How can a small protein grip a surface that is part strand and part helix? On this target, a CAP domain-containing protein from Streptomyces, a binder must reconcile polar backbone groups, nonpolar patches and scattered charges. Every structure and outcome here comes from computation, and no affinity has been measured.

The target sequence is: MVLTVAAGMYVAAPATGTPAAAAPREAAAPGRAATGQAARFVRDVVSLVNAEREKAGCGPLHSEGHLRSAAQGHADDMAARDYYEHHSPEGRDAGDRMSGAGYEWSAWAENIHRGPKTPGRAMEDWMDSPGHRANILNCSFKDIGVGVSLAANGPWWVQDFGARR

The starting design, a 69-residue minibinder, is: MYEIINFKNEEQREEILEELLKEYKSEKSKEAVKNFVKEAEEKGLVLTVEEVFMKLTEFAVKNYGFAEV

Predicted structure:
């Protein structure tokens, strides 16, 4: 049986999603504690992805700022509105989010997950899922953006993969 | 689920198609899945489950420009 553990559509808790912490000043930043840990988790996911790609003979993905923004925006939106889908309730997909963030893609992919509390757990689940693993191990992608929301109804994890035009 | 999918075998083909349609939710992704399975049948592919997902992802990126799960 093909394992689909990472594809689960479930509501872990009946909580209003906590948005990224409010920006207190004109420089507009989210909450400090949530930003710090989420940022560390983002870096860890990128590192783990590239470790798996090296074992498979792919080149490393480069962290890309527009994809980072797109992935984080989706993680935050899923948390805030408590839905677990690649498409927003308005019907926007990852390609739309990447374009909206300024990334001119020729190809893209997206993995999402809800629930794991650590980067290692999230990566283990994705690599145990053949469809998610196939996205991670597709050597044609060049860029990655990762988003993490540590809201109480999550955590929420997003990987956006891209190749430029 | 079979560990090896012979796409000329109707039962095996239908089972993997059903599993793939559970994994790939968008209408565009489902279209890619259906077209991939049709092509795999026509070519008589015999693939492990892992190879099915890898080849499907390659097919989707090549023909549609994306893959999401």
């Amino acid at each position: 049986m093909v394992l689909t553990v990472a594809a689960g559509m479930y509501v872990a808790a009946p909580a209003t999603g906590t948005p990224a912490a409010a920006a207190p000043r004109e420089a507009a930043a989210p909450g400090r504690a949530a930003t710090g840990q989420a940022a560390r988790f983002v870096r860890d996911v990128v590192s783990l992805v590239n470790a798996e790609r090296e074992k498979a003979g792919c080149g490393p993905l480069h962290s890309e700022g527009h994809l980072r923004s797109a992935a984080q925006g989706h993680a935050d939106d899923m948390a805030a509105r408590d839905y677990y889908e690649h498409h927003s309730p308005e019907g926007r997909d990852a390609g739309d989010r990447m374009s909206g963030a300024g990334y001119e893609w020729s190809a893209w992919a997206e993995n999402i997950h809800r629930g794991p509390k650590t980067p290692g757990r999230a990566m283990e689940d994705w690599m145990d899922s053949p469809g998610h693993r196939a996205n991670i191990l597709n050597c044609s992608f060049k860029d990655i953006g990762v988003g993490v929301s540590l809201a109480a109804n999550g955590p929420w994890w997003v990987q956006d993969f891209g190749a430029r035009r | 689920m079979y560990e090896i999918i012979n796409f000329k075998n109707e039962e095996q083909r239908e089972e993997i198609l059903e599993e793939l349609l559970k994994e790939y939710k968008s209408e565009k992704s489902k279209e890619a899945v259906k077209n991939f399975v049709k092509e795999a049948e026509e070519k008589g592919l015999v693939l492990t489950v892992e190879e099915v997902f890898m080849k499907l992802t390659e097919f989707a990126v090549k023909n549609y420009g994306f893959a999401e799960v």

The binder's third helix lies against target Pro130, Gly131, Arg133 and Ala134. Its tail, residues 65 to 69, follows the target strand carrying Trp108 and Glu110. This design is the initial running best.

What does Ala67Tyr/Val69Leu do to the tail? Binder Ala67 makes backbone hydrogen bonds with target Trp108 and Glu110, while Val69 touches target Gly131 and His132 and bonds through its backbone to His86. Predicted binding is reduced, and the pair is dropped. No reliable pose emerges, so crowding by the larger side chains is only a guess.

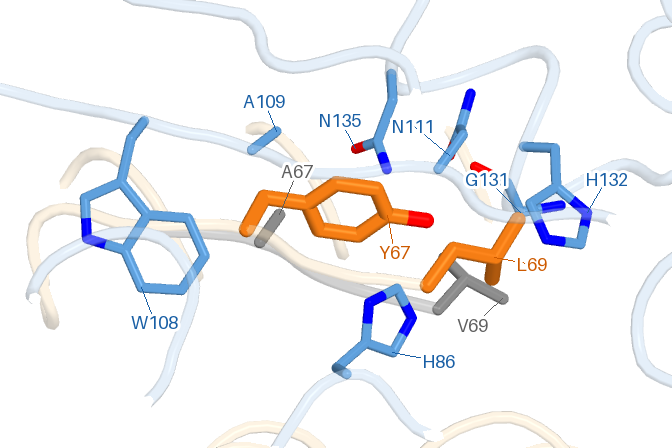
Ala67Tyr/Val69Leu is overlaid on the earlier pose, with old side chains gray, new ones orange, and target residues, including His86, Trp108 and His132, blue. Dashes in these pictures mark polar contacts in a single prediction; the text goes by what most predictions agree on, which may be fewer bonds.

How about Thr57Ser/Ala67Val/Val69Leu, which alters the same tail positions and a helix threonine resting on target Ala134? Predicted binding is improved, making this the running best. In a shifted pose, Ser57 hydrogen-bonds to target Asn138, Val67 keeps the Trp108 bond but trades Glu110 for packing on Asn135, and Leu69 retains its predecessor's contacts. The new interactions may help, though no mutation earns sole credit. Since both mutants contain Leu69, tyrosine was probably the earlier problem.

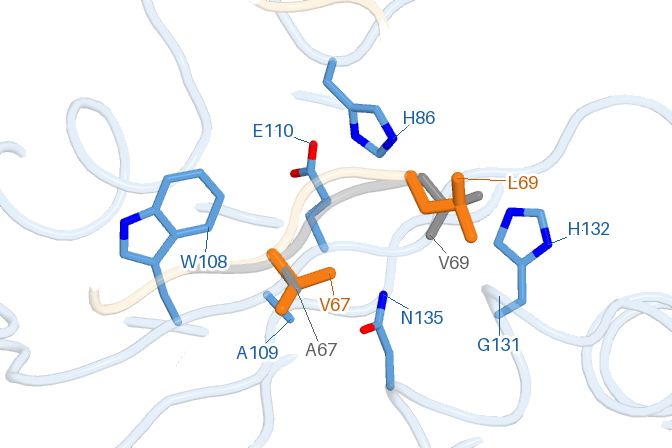
Ala67Val and Val69Leu appear with target His86, Trp108, His132 and Asn135.

What follows from Met54Gly, where the binder's methionine covers target Ala134 and Leu137? Predicted binding is reduced, so methionine stays. Glycine only grazes Ala134. The likely cost is lost nonpolar packing, perhaps compounded by glycine's tendency to loosen a helix.

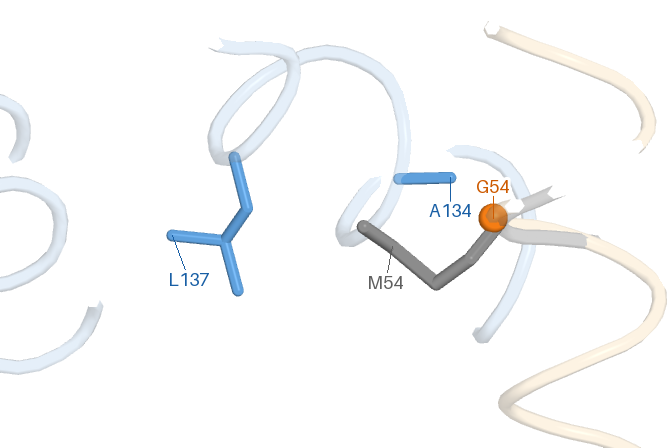
Met54Gly is shown beside target Ala134 and Leu137.

How does Gly65Ile/Glu68Lys fare? Binder Gly65 pairs its backbone with target Trp108, and Glu68 lies against target His86 and Trp108, near the similarly charged Asp93. Predicted binding is greatly reduced, and the mutant cannot be placed with confidence. Lysine ought to relieve the charge repulsion, so branched isoleucine may be distorting the tail, but the effects cannot be separated.

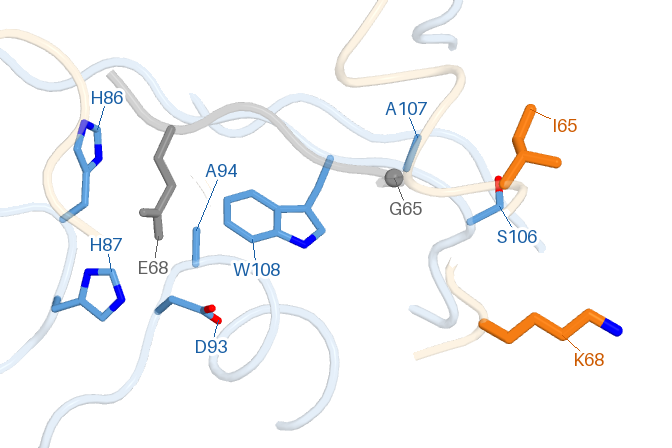
Gly65Ile/Glu68Lys is laid onto the earlier pose near target His86, Asp93 and Trp108.

What happens with Ser57Tyr/Val61Phe, given that the serine bonds to target Asn138 and the valine meets target Phe141? The result is a large reduction in predicted binding, with no dependable pose. Aromatic rings can pack well against phenylalanine, but this face of the binder helix may lack room for two.

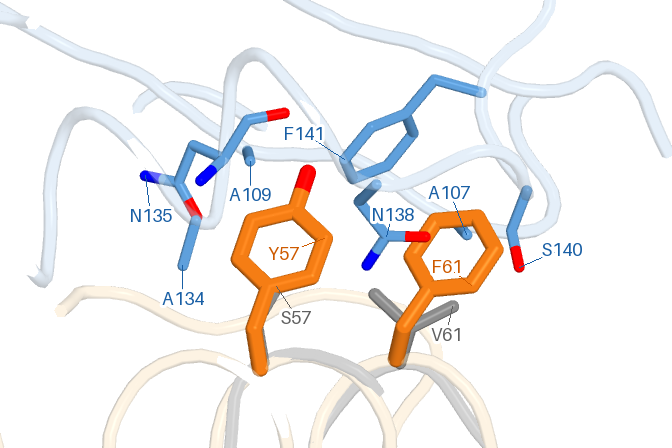
Ser57Tyr/Val61Phe is superimposed on the earlier pose by target Ala134, Asn138 and Phe141.

And Val61Leu/Gly65Phe, which revisits the packing on target Phe141 and the backbone bond to Trp108? Predicted binding is reduced. Both contacts survive, and binder Leu69 gains backbone hydrogen bonds to target Glu110 and His132, but binder Met54 loses target Leu137. Extra hydrogen bonds apparently need not repay lost packing or the replacement of a flexible glycine.

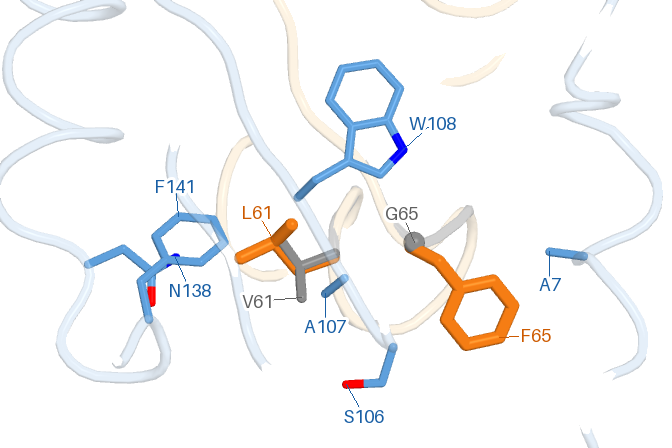
Val61Leu/Gly65Phe is seen near target Trp108 and Phe141, with the old binder laid onto the new pose.

What is the effect of Phe53Leu, where the binder's ring lies over target Pro130 and Gly131? Predicted binding is sharply reduced, and no trustworthy arrangement is found. Proline and glycine offer a shallow surface suited to a flat ring, which branched leucine probably cannot cover in the same way despite being nonpolar too.

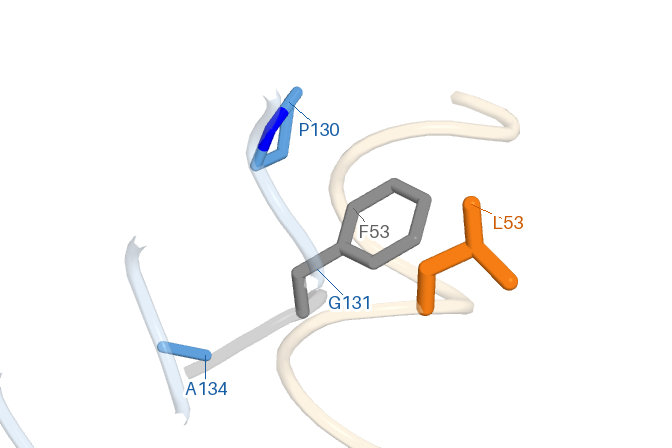
Phe53Leu is drawn with target Pro130, Gly131 and Ala134.

What comes of Glu41Lys/Lys62Glu, two charge reversals in the binder's second and third helices, where neither residue steadily touches the target? Predicted binding is improved, and both join the running best. The pose shifts, yet neither new residue makes a lasting target contact. The contacts leave this gain unexplained.

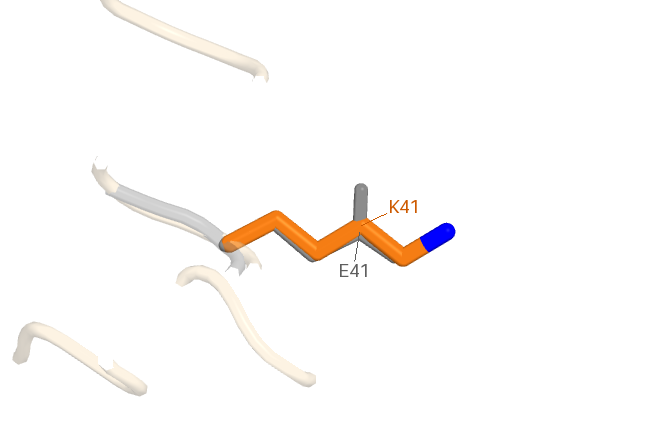
Glu41Lys is shown with the old binder laid onto the new pose and no target residue close enough to draw.

Where does Val67Ala/Leu69Ile lead? Besides their backbone bonds, the valine touches target Asn135 and the leucine touches target Gly131 and His132. This pair leaves predicted binding reduced. Isoleucine keeps leucine's contacts, and a shift in pose takes binder Glu68 away from target Asp93, but alanine holds only the Trp108 bond. Losing the packing against Asn135 is a plausible cause.

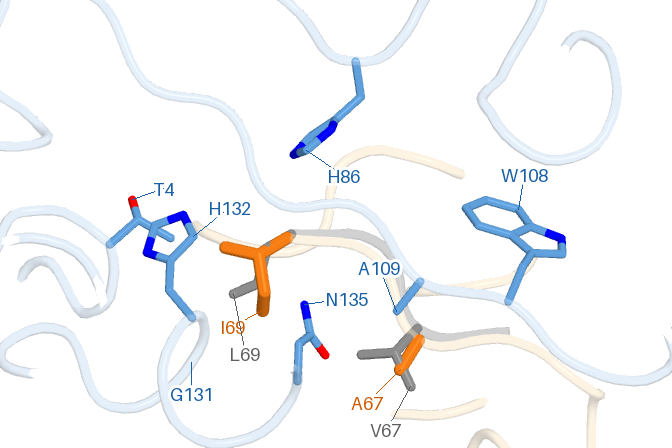
Val67Ala/Leu69Ile sits among target His86, Trp108, His132 and Asn135.

What would you expect of Met54Ala/Ser57Glu/Glu58Pro? The methionine covers target Ala134 and Leu137, the serine bonds to target Asn138, and the glutamate brushes that same asparagine. Predicted binding is heavily reduced, without a credible pose. Each change is suspect: alanine offers less packing surface, glutamate puts a long, charged group in a small residue's place, and proline disrupts helices.

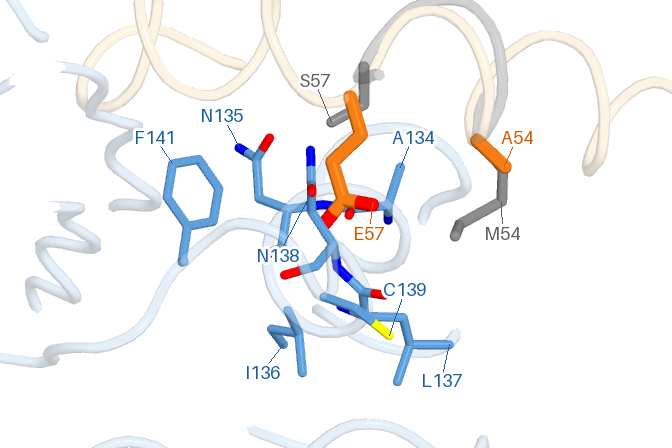
Met54Ala and Ser57Glu are overlaid on the earlier pose beside target Ala134, Leu137 and Asn138.

How does the interface respond to Glu50Trp/Met54Phe? Binder Glu50 forms a salt bridge with target Arg133, next to the methionine's patch on Ala134 and Leu137. Predicted binding is reduced. Tryptophan spreads over target Asp128, Ser129, Pro130 and Arg133, while phenylalanine reaches Arg133, Ala134 and Leu137. Broader contact seemingly fails to make up for the lost charge pair or methionine's flexibility.

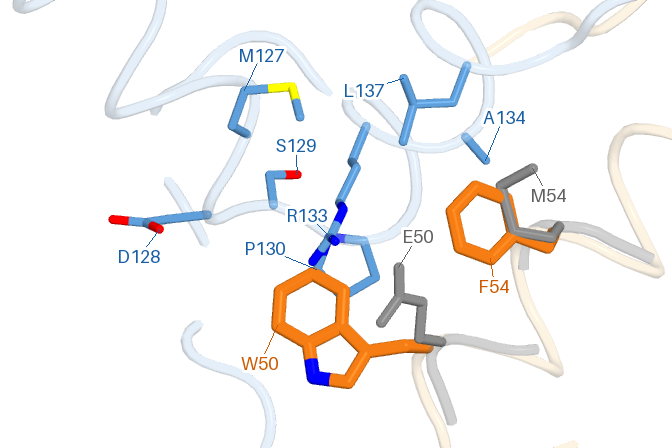
Glu50Trp/Met54Phe faces target Asp128, Pro130, Arg133, Ala134 and Leu137.

What does Gly65Asp do alone, at a position that holds target Trp108 through its backbone? It reduces predicted binding. The bond persists in a shifted pose, with binder Ser57 now touching target Ala134 and binder Leu69 bonding to target Glu110. These contacts do not explain the loss. Since mutants carrying isoleucine or phenylalanine here also lose ground, the tail may need a backbone shape that glycine adopts most easily.

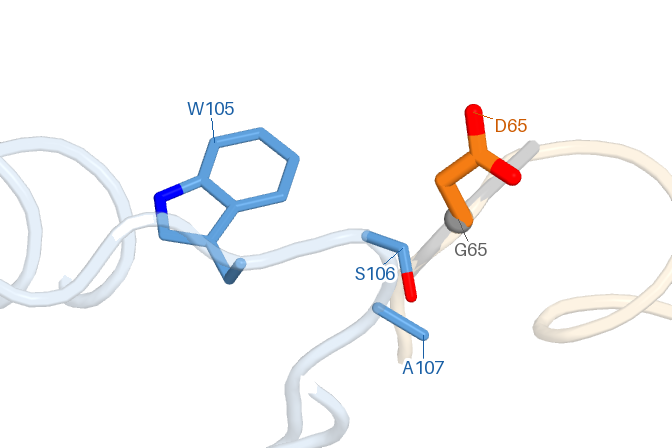
Gly65Asp appears alongside target Trp105, Ser106 and Ala107.

What about Glu23Tyr/Ser57Gln/Val61Tyr? The glutamate, in the binder's first helix, skims target Tyr10, while the serine and valine meet target Asn138 and Phe141. Predicted binding is greatly reduced, and the binder's placement is uncertain. As with Ser57Tyr/Val61Phe, excess bulk at positions 57 and 61 is a reasonable suspicion, though Tyr23 may contribute.

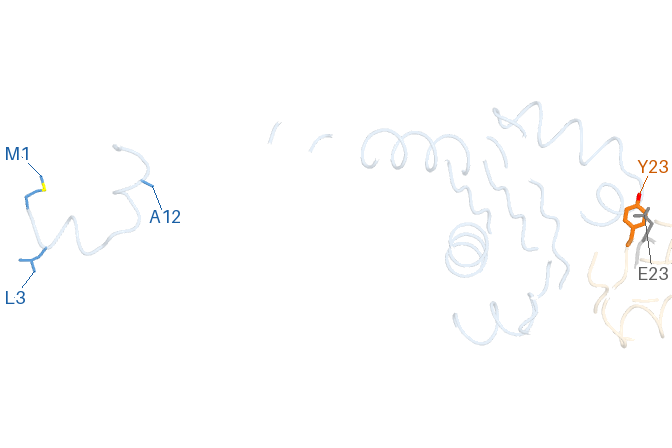
Glu23Tyr is pictured with target Met1, Leu3 and Ala12.

How does the tail take Phe66Arg/Glu68Asp/Leu69Phe? Binder Phe66 leans on target Trp108; Glu68 touches target His86 and Trp108 and, in the running best, hydrogen-bonds to His87; Leu69 rests on target Gly131 and His132. Predicted binding is reduced. As the pose moves, arginine keeps Trp108 and gains a salt bridge to target Asp93, but aspartate loses both histidines and phenylalanine exchanges His132 for Asn135. The lost histidine contacts may outweigh the new charge pair.

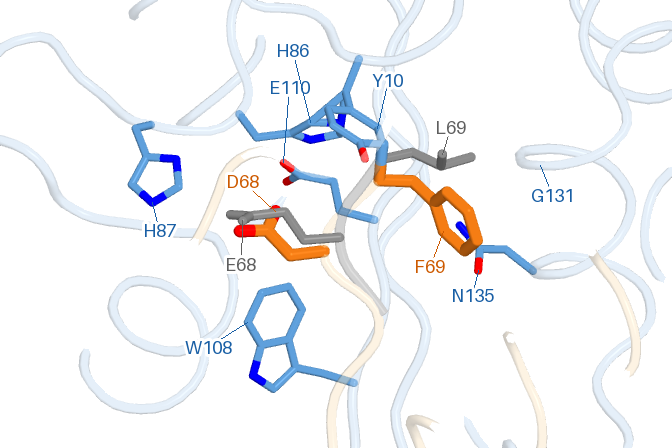
Glu68Asp and Leu69Phe are shown among target His86, His87, Trp108 and Asn135.

What if Phe66Met alone replaces that ring against target Trp108? Predicted binding is essentially unchanged, and the running best keeps phenylalanine. Methionine also lies against Trp108, although binder Glu50 loses its packing on target Arg133. Position 66 appears to accept a nonpolar side chain without a ring.

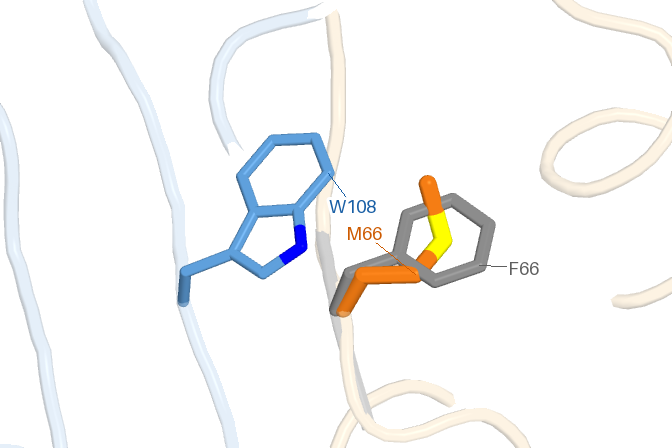
Phe66Met is drawn next to target Trp108.

How does Ala60Met turn out, at a position in the binder's third helix with no consistent target contact? Predicted binding is greatly improved, and the mutant becomes the running best. Methionine makes no steady target contact either. Elsewhere, binder Lys28 gains a salt bridge to target Asp93, while binder Glu50 loses its packing on target Arg133 but keeps their salt bridge. Methionine may act indirectly by adjusting how the binder's helices sit together, though the contacts cannot establish this.

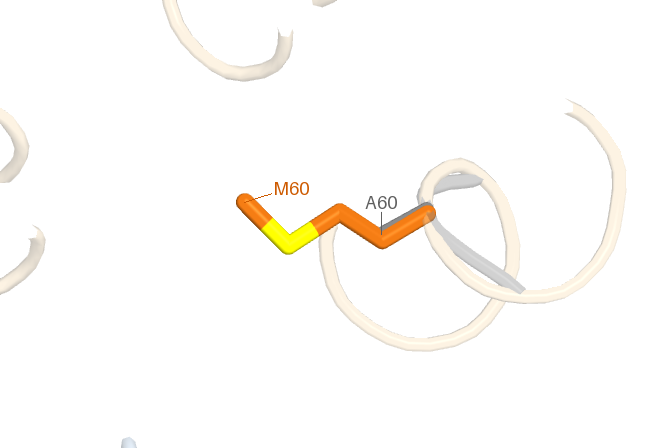
Ala60Met is shown with no target residue near enough to draw.

What does Glu58Thr bring, where the binder's glutamate just brushes target Asn138? Predicted binding is about the same, so glutamate stays. Threonine touches Asn138 just as lightly, suggesting that neither side chain contributes much to the interface.

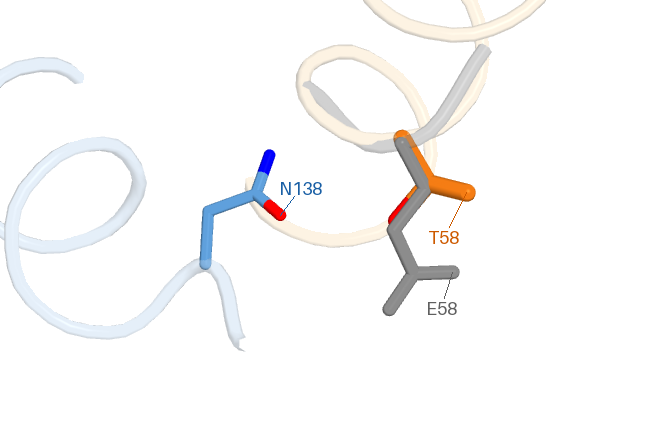
Glu58Thr appears beside target Asn138.

The best design overall is therefore the Ala60Met mutant, which carries Glu41Lys/Thr57Ser/Ala60Met/Lys62Glu/Ala67Val/Val69Leu. Its predicted binding is greatly improved over the start, and its interface is modelled with confidence.

Its sequence is: MYEIINFKNEEQREEILEELLKEYKSEKSKEAVKNFVKEAKEKGLVLTVEEVFMKLSEFMVENYGFVEL

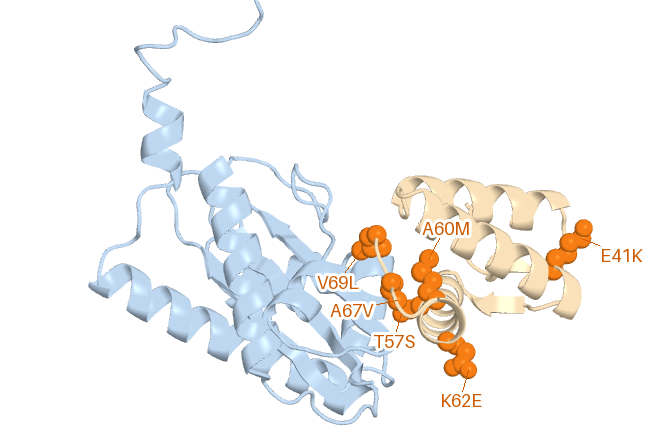
The whole final complex shows the target in pale blue and the binder in pale orange, with side chains that differ from the start as orange spheres.

Along the binder's third helix, the predictions favor an aromatic Phe53 over target Pro130 and Gly131, a flexible, nonpolar Met54 on target Ala134 and Leu137, and an acidic Glu50 opposite target Arg133. They also favor a small, polar Ser57 at target Asn138 and a compact Val61 against target Ala107 and Phe141. Single mutations support the choices at 53 and 54; the others rest on combined changes.

In the tail, the predictions favor Gly65 and Val67 pairing with the backbone of target Trp108, with the valine also reaching Asn135. Phenylalanine or methionine serves at 66, Glu68 lies on target Trp108 despite nearby Asp93, and Leu69 covers target Gly131 and His132. Away from direct contact, Met60 is favored, accompanied by the salt bridge from binder Lys28 to target Asp93, as is the Lys41/Glu62 pair. The computed outcomes argue against replacing Gly65, shrinking residues 53 or 54, adding bulk at 57 and 61, and assuming that more contacts make a better design.